Questions and answers on an antibody Fv against a Vibrio DUF2384 domain protein

The surface the binder covers is a patch of helix and loop around the end of the target's chain. The last helix runs into a short tail that finishes in a cysteine and an isoleucine. Near it sit arginines that carry positive charge, an aspartate that carries negative charge, greasy leucines and methionines, and a loop containing a proline. The target is a DUF2384 domain-containing protein from Vibrio, and the binder is an antibody Fv with one heavy and one light variable domain. Everything below about structures and effects comes from a structural model: it is likely, but nothing has been verified by measurement.

Target sequence: MDKTKQNATELLTQWGASAAQIESIFHLDSDDSLQTRVNLLFSISDCLHLLYRDENTRNRYMLAKNNGPYFEGRKPLEIIASGKMEDLTEVHARIRMMVCI

Starting binder, heavy then light: VH: EVQLQESGPSLVKPSQTLSLTCSVTGDSISDKVWSWIRKFPGNKLEYMGYIFKDGETSYHPSLKSRISITRDTSKNQHYLQLSSVTTEDTATYYCANSKRGYWGEGTLVTVSA VL: DIVLTQSPATLSVTPGDSVSLSCRASQSISNYLHWYQQKSHESPRLLIKYTSESVSGIPSRFSGSGSGTDFTLSINSVETEDFGMYFCQQNSDFPLTFGGGTKLEIK

Predicted structure:
Amino acid sequence: MDKTKQNATELLTQWGASAAQIESIFHLDSDDSLQTRVNLLFSISDCLHLLYRDENTRNRYMLAKNNGPYFEGRKPLEIIASGKMEDLTEVHARIRMMVCI
Amino acid sequence: EVQLQESGPSLVKPSQTLSLTCSVTGDSISDKVWSWIRKFPGNKLEYMGYIFKDGETSYHPSLKSRISITRDTSKNQHYLQLSSVTTEDTATYYCANSKRGYWGEGTLVTVSA
Amino acid sequence: DIVLTQSPATLSVTPGDSVSLSCRASQSISNYLHWYQQKSHESPRLLIKYTSESVSGIPSRFSGSGSGTDFTLSINSVETEDFGMYFCQQNSDFPLTFGGGTKLEIK
Repeated sequence: MDKTKQNATELLTQWGASAAQIESIFHLDSDDSLQTRVNLLFSISDCLHLLYRDENTRNRYMLAKNNGPYFEGRKPLEIIASGKMEDLTEVHARIRMMVCI
Repeated sequence: EVQLQESGPSLVKPSQTLSLTCSVTGDSISDKVWSWIRKFPGNKLEYMGYIFKDGETSYHPSLKSRISITRDTSKNQHYLQLSSVTTEDTATYYCANSKRGYWGEGTLVTVSA
Repeated sequence: DIVLTQSPATLSVTPGDSVSLSCRASQSISNYLHWYQQKSHESPRLLIKYTSESVSGIPSRFSGSGSGTDFTLSINSVETEDFGMYFCQQNSDFPLTFGGGTKLEIK
């Protein structure tokens, strides 16, 4: 699957993101950051596929409250919907560490 | 069935670069993260770093100036290079995948003058 | 770095005994604590993930408990094949770290 904004939008929709959240995630201004954001979203998806065999569990992960160390009861989707690259990068790093046991 | 096997020199001189190969066999297409771990004399384990399926790496901060983890997907191999070694790098080196149930057999590398 | 302190360093038991191995973290790691076993001349294998989650193929006599900073691996009725080294490992924060190990040996 091509790592495009359109395909990343479909991925976010599968995770339960609202149109407003999707707009916020991609609100950044420069084309240079768009591909980085898309790559990070697909990397999160890849990590979820490694972590969870069940598709419903994978699709609900980002929308559910997460009691992990960094997340502390927040929904990962709400964190990345801030539109800040720092938030997307940190959520990605935290999920990626879960694969490394 | 996934199998991992480390290979490389068992003796390396101080200041040289330690180079190891992890050869992966089997048909597990779900394994996307490959790691290097080492076990020092006295049973101390250190998670050295990993390479993700997109080629991104993460390295232990104490090693980041000396370590390189790379891969060749056409050979189904990944590699560890650790430069400027000292006797304190003497350890058994393991490669492992994200399933954690599949560590290689380990290879002892001794750093000695 | 998060330091994991395992105790005791060595535990001498007779087959059939039930034992508990301790792992203590230098800061809260929630439930991001995993247990490995390494028998002589073997590679490490994962026993318990995320404090208490079972791993396929691992005998039910192994169980884990704890949270935050204090974690326990329990082995109910030790069998002769259980002797070896046991390590805890955390993935709560980078870098990933291991405990110093507990050696389970025959009395």

Residues are numbered sequentially along each chain, not by an antibody scheme. In the starting model, both chains crowd the target's tail, C100 and I101. Heavy V33 and Y50 lie against C100, while light H34, L46, K49 and Y50 surround I101. Light D93 pairs with the target's R94. Each trial mutates the working design, which changes only when a variant is predicted to be better.

1. Does K32G in the heavy chain, made together with S92A in the light chain, give this binder better affinity for the target than the working design has? Heavy K32, in CDR-H1, only grazes the target's L50. Light S92, in CDR-L3, rests on P69. Prediction: Yes, better affinity. Heavy G32 makes no steady contact, and light A92 touches P69 and M97 only lightly. Elsewhere, the backbone of heavy S98 gains an H-bond with the backbone of I101, and light Y32 gains one to Y52. Those gains probably matter more than the edited side chains, though the trial can't separate the two mutations. Both are carried forward.

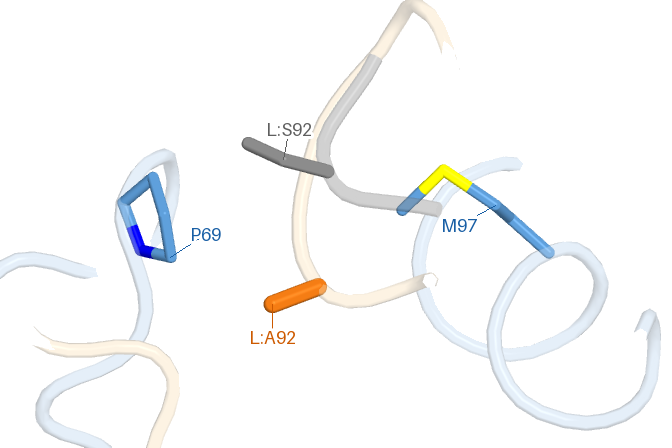
Light S92A beside the target's P69 and M97, with the old side chain gray, the new one orange and the target's residues blue. Each close-up shows one of several predicted models, with close polar atoms joined by dashes; the text goes by what most predictions agree on, which may be fewer bonds.

2. Does the variant with light Y50W and light N91F still hold onto the target as well as before? Light Y50, in CDR-L2, packs against L51 and I101 and H-bonds to the backbone of M98. Light N91, in CDR-L3, H-bonds to the backbone of M98 and C100. Prediction: No, it holds on less well. W50 and F91 both still pack on M98, but the listed H-bonds of the old residues are gone and the whole pose shifts. A likely reason is that the added aromatic bulk doesn't replace the lost polar contacts. The working design stays as it was.

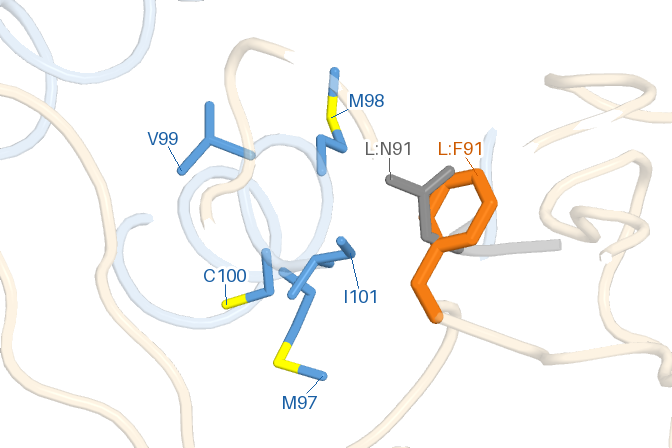
Light N91F near the target's M97, M98, V99, C100 and I101.

3. Quick question: do heavy F52D and heavy K99R make the binder bind the target better? Heavy F52, in CDR-H2, lies on R96 and C100. Heavy K99, in CDR-H3, packs against L50. Prediction: No, it binds worse. D52 forms a salt bridge with R96, but heavy D54 loses the one it had, and R99 simply keeps K99's contact with L50. The likely reason is that one acid replaces another at R96 while the phenylalanine's contact with C100 disappears. Neither mutation is kept.

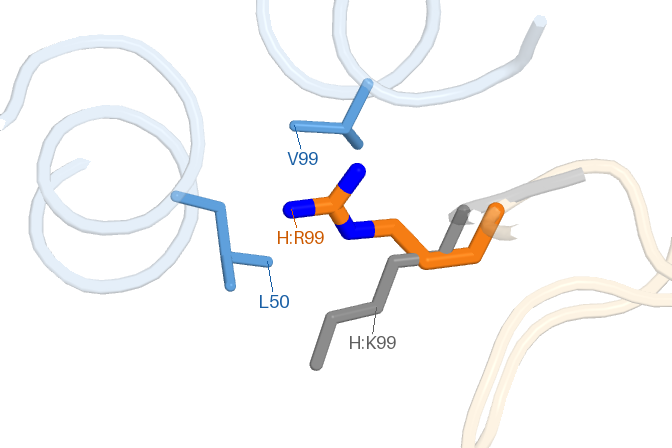
Heavy K99R near the target's L50 and V99.

4. I hope you don't mind my asking, but do heavy F52L and heavy D54R reduce how well the binder holds onto the target? Both positions are in CDR-H2. F52 packs on R96 and C100, and D54 forms a salt bridge with R96. Prediction: Yes, the hold is reduced, and by a large margin. The model gives no trustworthy placement for this variant, so its new contacts can't be described. A fair inference is that an arginine at 54 puts positive charge near the positive R96, where an acid had been. The working design is unchanged.

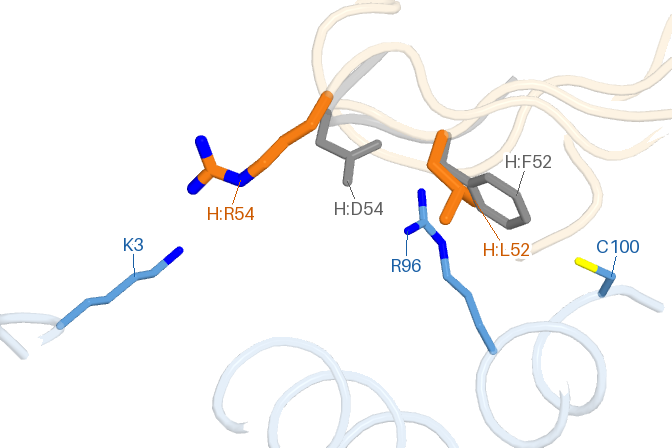
Heavy D54R and F52L laid onto the earlier design's pose, with the target's K3, R96 and C100.

5. Does pairing heavy D31R with heavy V33I give better affinity for the target than the working design has? Both residues are in CDR-H1. D31 has no steady contact, while V33 packs on C100. Prediction: Yes, better affinity. R31 still touches nothing steadily, but I33 now reaches V99 as well as C100, and heavy Y47 also packs on C100. The slightly larger greasy side chain probably covers more of the tail. What R31 contributes, if anything, isn't visible in the contacts. Both mutations join the working design.

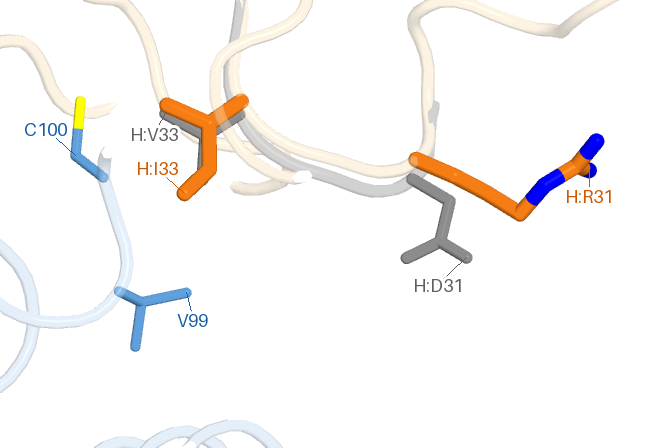
Heavy V33I and D31R near the target's V99 and C100.

6. Does the variant with light Y50I and light L96D still hold onto the target as well as before? Light Y50 packs on L51 and I101 and H-bonds to the backbone of M98. Light L96, in CDR-L3, packs on M97 and C100. Prediction: No, it holds on much less well. I50 packs on L51 and Y52 but loses both I101 and the H-bond, while D96 only brushes M97 and C100. New contacts appear elsewhere, including a salt bridge from heavy E56 to R96, yet they don't compensate. A charged aspartate probably suits this greasy spot poorly, although the loss of Y50 may count as much. Neither mutation is kept.

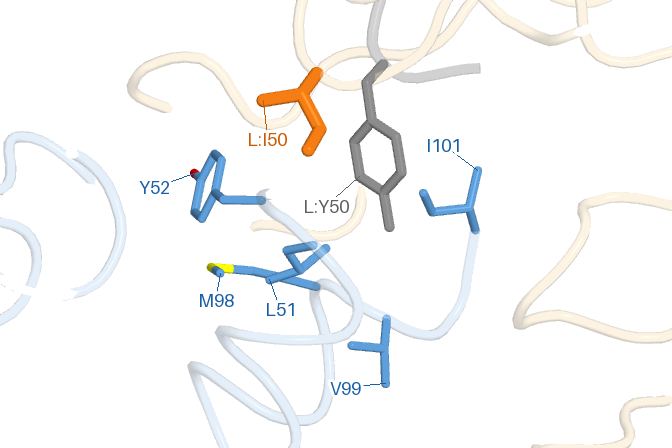
Light Y50I near the target's L51, Y52, M98, V99 and I101.

7. Quick question: does light Y50I, this time with heavy I33G, make the binder bind the target better? Heavy I33 packs on V99 and C100, and light Y50 has the same contacts with L51, I101 and M98 as before. Prediction: No, it binds far worse. G33 has no side chain to offer and makes no steady contact, while I50 packs only on Y52. Light Y32 picks up H-bonds to Y61 and N66, but heavy Y47 loses its H-bond to the backbone of I101. The likely cause is lost greasy and aromatic contact around the tail, from both chains at once. The working design stands.

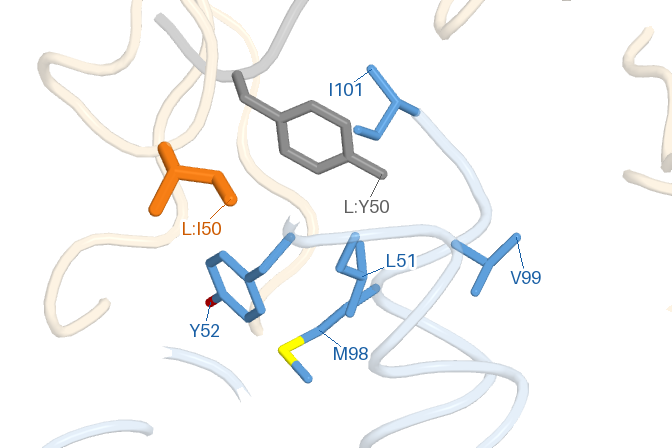
Light Y50I, tried here with heavy I33G, near the target's L51, Y52, M98, V99 and I101.

8. I hope you don't mind another, but do heavy Y50V and heavy S98F reduce how well the binder holds onto the target? Heavy Y50, in CDR-H2, packs on C100. Heavy S98, in CDR-H3, also packs there and H-bonds with the backbone of I101 through both its backbone and its side chain. Prediction: Yes, the hold is greatly reduced. V50 still touches C100, but F98 only packs on I101, and S98's H-bonds are gone. Heavy I33 also loses C100. Phenylalanine is probably too bulky, and can't make the side chain's H-bond. Both mutations are dropped.

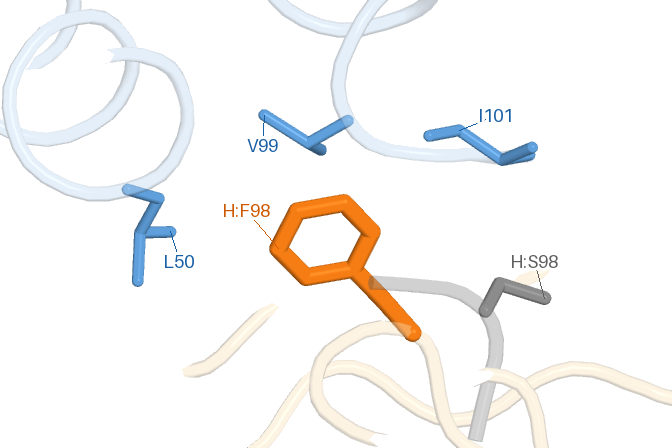
Heavy S98F, with the old binder laid onto the new pose, near the target's L50, V99 and I101.

9. Does heavy F52D with light L96Q give this binder better affinity than the working design has? Heavy F52 now packs on C47 and R96, and light L96 on M97 and C100. Prediction: No, poorer affinity. D52 gains a salt bridge with R96 while heavy D54 loses its own. Q96 keeps M97 but not C100, and heavy Y47 and S98 lose their H-bonds to the backbone of I101. Polar side chains in place of greasy ones probably leave the tail less well covered. The working design doesn't change.

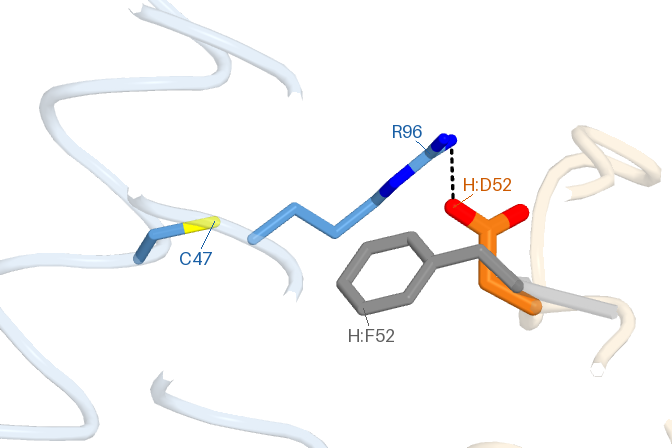
Heavy F52D near the target's C47 and R96.

10. Does the variant with heavy S30T and heavy F52D still hold onto the target as well as before? Heavy S30, in CDR-H1, has no steady contact, and F52 again packs on C47 and R96. Prediction: No, it holds on less well. T30 still touches nothing steadily. D52 bridges to R96, D54 again gives up its bridge, and heavy Y47 loses its contacts with C100 and I101. A new salt bridge from heavy K53 to D46 doesn't make up the difference. The likely reason is that swapping acids at R96 gains little, while the aromatic contact with C47 is lost. Neither mutation is kept.

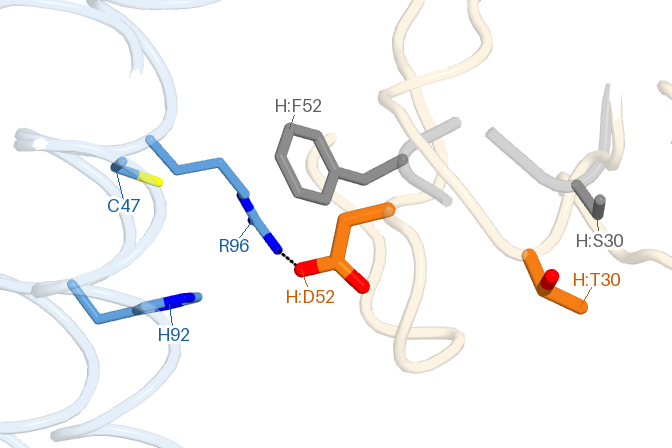
Heavy F52D and S30T near the target's C47, H92 and R96.

11. Quick question: do heavy E56D and heavy S98L make the binder bind the target better? Heavy E56, in CDR-H2, only grazes R96, while S98 has its packing on C100 and its H-bonds with I101. Prediction: No, it binds worse. D56 does form a salt bridge with R96, and heavy Y50 adds an H-bond there. But L98 packs only on I101, S98's H-bonds vanish, and heavy I33 and Y47 lose C100. As a greasy residue, leucine probably can't replace serine's polar contact. The working design remains.

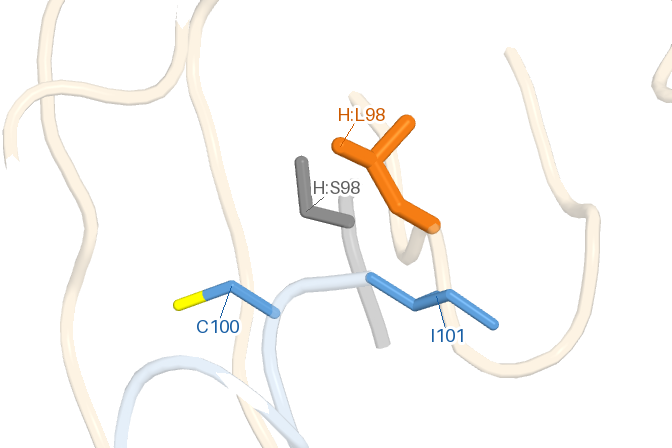
Heavy S98L near the target's C100 and I101.

12. I hope you don't mind my asking, but do heavy Y50L and heavy D54Q reduce how well the binder holds onto the target? Y50 packs on C100, and D54 forms its salt bridge with R96. Prediction: Yes, the hold is reduced, and the drop is large. L50 still packs on C100, so that contact doesn't explain the result. Q54 makes no steady contact. Glutamine is uncharged, so losing the salt bridge is the likelier cause, though losing the tyrosine may add to it. Both mutations are set aside.

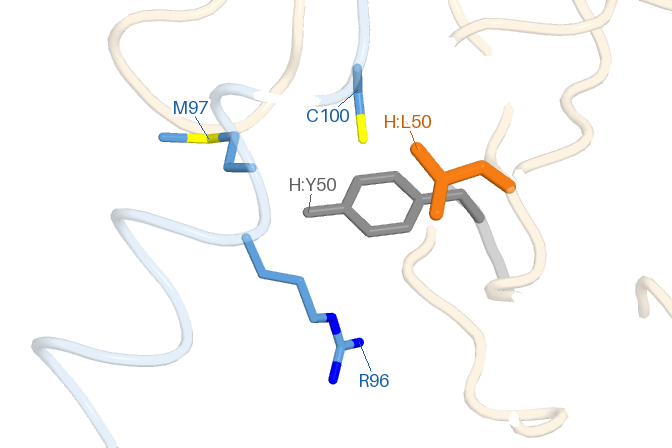
Heavy Y50L near the target's R96, M97 and C100.

13. Does heavy D54Q, now with light D93F, give better affinity for the target than the working design has? Heavy D54 holds R96 by a salt bridge. Light D93, in CDR-L3, packs on P69 and forms a salt bridge with R94. Prediction: No, much poorer affinity. The variant has no reliably modelled placement, so there are no new contacts to report. The plain inference is that two acids facing two arginines are lost together. The working design carries on unchanged.

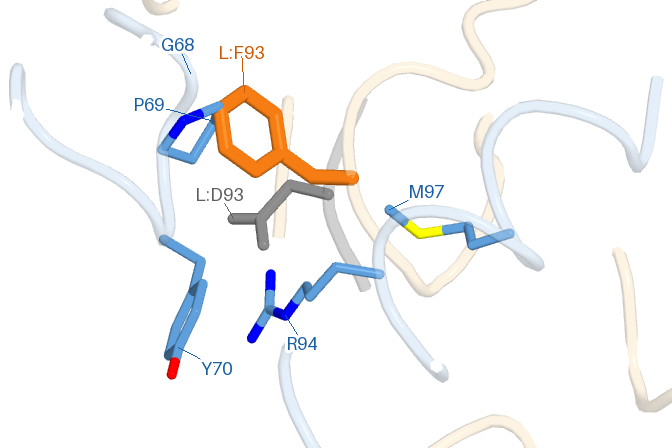
Light D93F laid onto the earlier design's pose, with the target's G68, P69, Y70, R94 and M97.

14. Does the variant with heavy S58E and light S30T still hold onto the target as well as before? Heavy S58, in CDR-H2, and light S30, in CDR-L1, both lack steady contacts. Prediction: Yes, and even better. E58 forms a salt bridge with R96, and T30 packs on N67. Heavy K53 also bridges to D46, and light F94 packs on A93. Opposite charges meeting at R96 are the likeliest reason, but the share owed to T30 is unknown. Both mutations are carried forward.

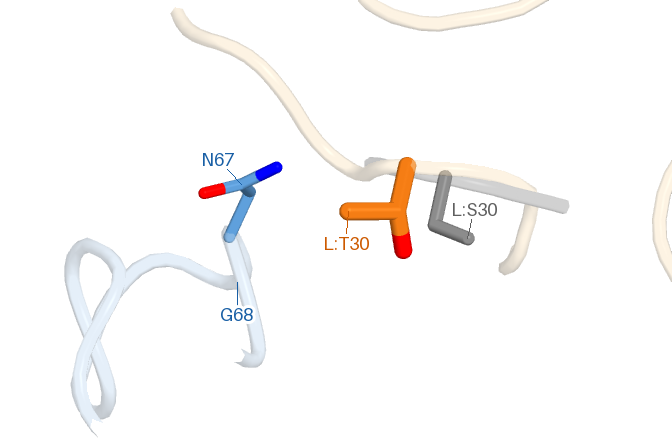
Light S30T near the target's N67 and G68.

15. Quick question: do heavy R31D and light A92S, which each restore a starting residue, make the binder bind the target better? Heavy R31 has no steady contact, and light A92 packs on P69. Prediction: No, it binds far worse. D31 also touches nothing steadily, and S92 still packs on P69. Heavy Y47 loses its H-bond to the backbone of I101, light L46 loses its contact with I101, and light F94 leaves A93. The contacts at the two mutated positions don't explain so large a drop. Neither mutation is kept.

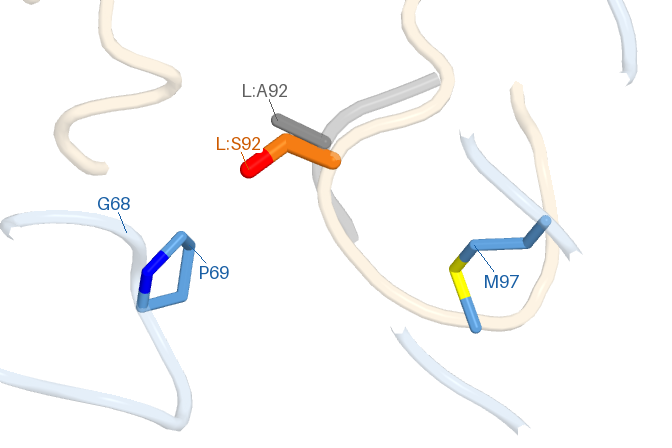
Light A92S near the target's G68, P69 and M97.

The best design is therefore the one reached in trial 14. It carries D31R, K32G, V33I and S58E in the heavy chain and S30T and S92A in the light chain, and it is predicted to bind far better than the starting binder.

Final binder, heavy then light: VH: EVQLQESGPSLVKPSQTLSLTCSVTGDSISRGIWSWIRKFPGNKLEYMGYIFKDGETEYHPSLKSRISITRDTSKNQHYLQLSSVTTEDTATYYCANSKRGYWGEGTLVTVSA VL: DIVLTQSPATLSVTPGDSVSLSCRASQSITNYLHWYQQKSHESPRLLIKYTSESVSGIPSRFSGSGSGTDFTLSINSVETEDFGMYFCQQNADFPLTFGGGTKLEIK

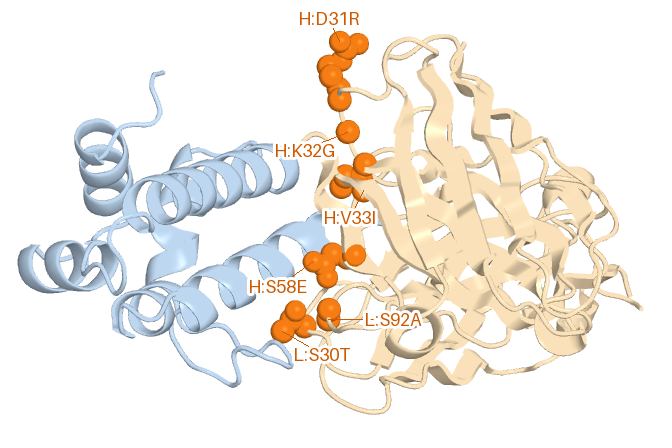
The whole final complex, with the target pale blue, the binder pale orange and the side chains that differ from the start shown as orange spheres.

What does this target want from a binder? Every trial paired two mutations, so these lessons keep some doubt. Around the tail, the predictions favor greasy and aromatic side chains: isoleucine at heavy 33, tyrosine at heavy 50 and light 50, and leucine at light 96. Glycine at heavy 33, smaller greasy residues at either tyrosine, and polar or charged ones at light 96 all appear in weaker variants. Heavy 98 favors a small polar serine that can H-bond with I101; phenylalanine and leucine both fare worse there.

The arginines call for acids, but placement matters. Light D93 faces R94. For R96, heavy D54 serves until E58 takes up a salt bridge in the final model, and variants that lose the charge at 54 fall far behind. An acid at heavy 52 is a poor trade in all three of its trials, so the predictions favor keeping phenylalanine there. At light 91, asparagine, which H-bonds to the target's backbone, looks better than phenylalanine. Near the loop, threonine at light 30 and alanine at light 92 appear in the best design, as does arginine at heavy 31, but their separate effects remain unresolved.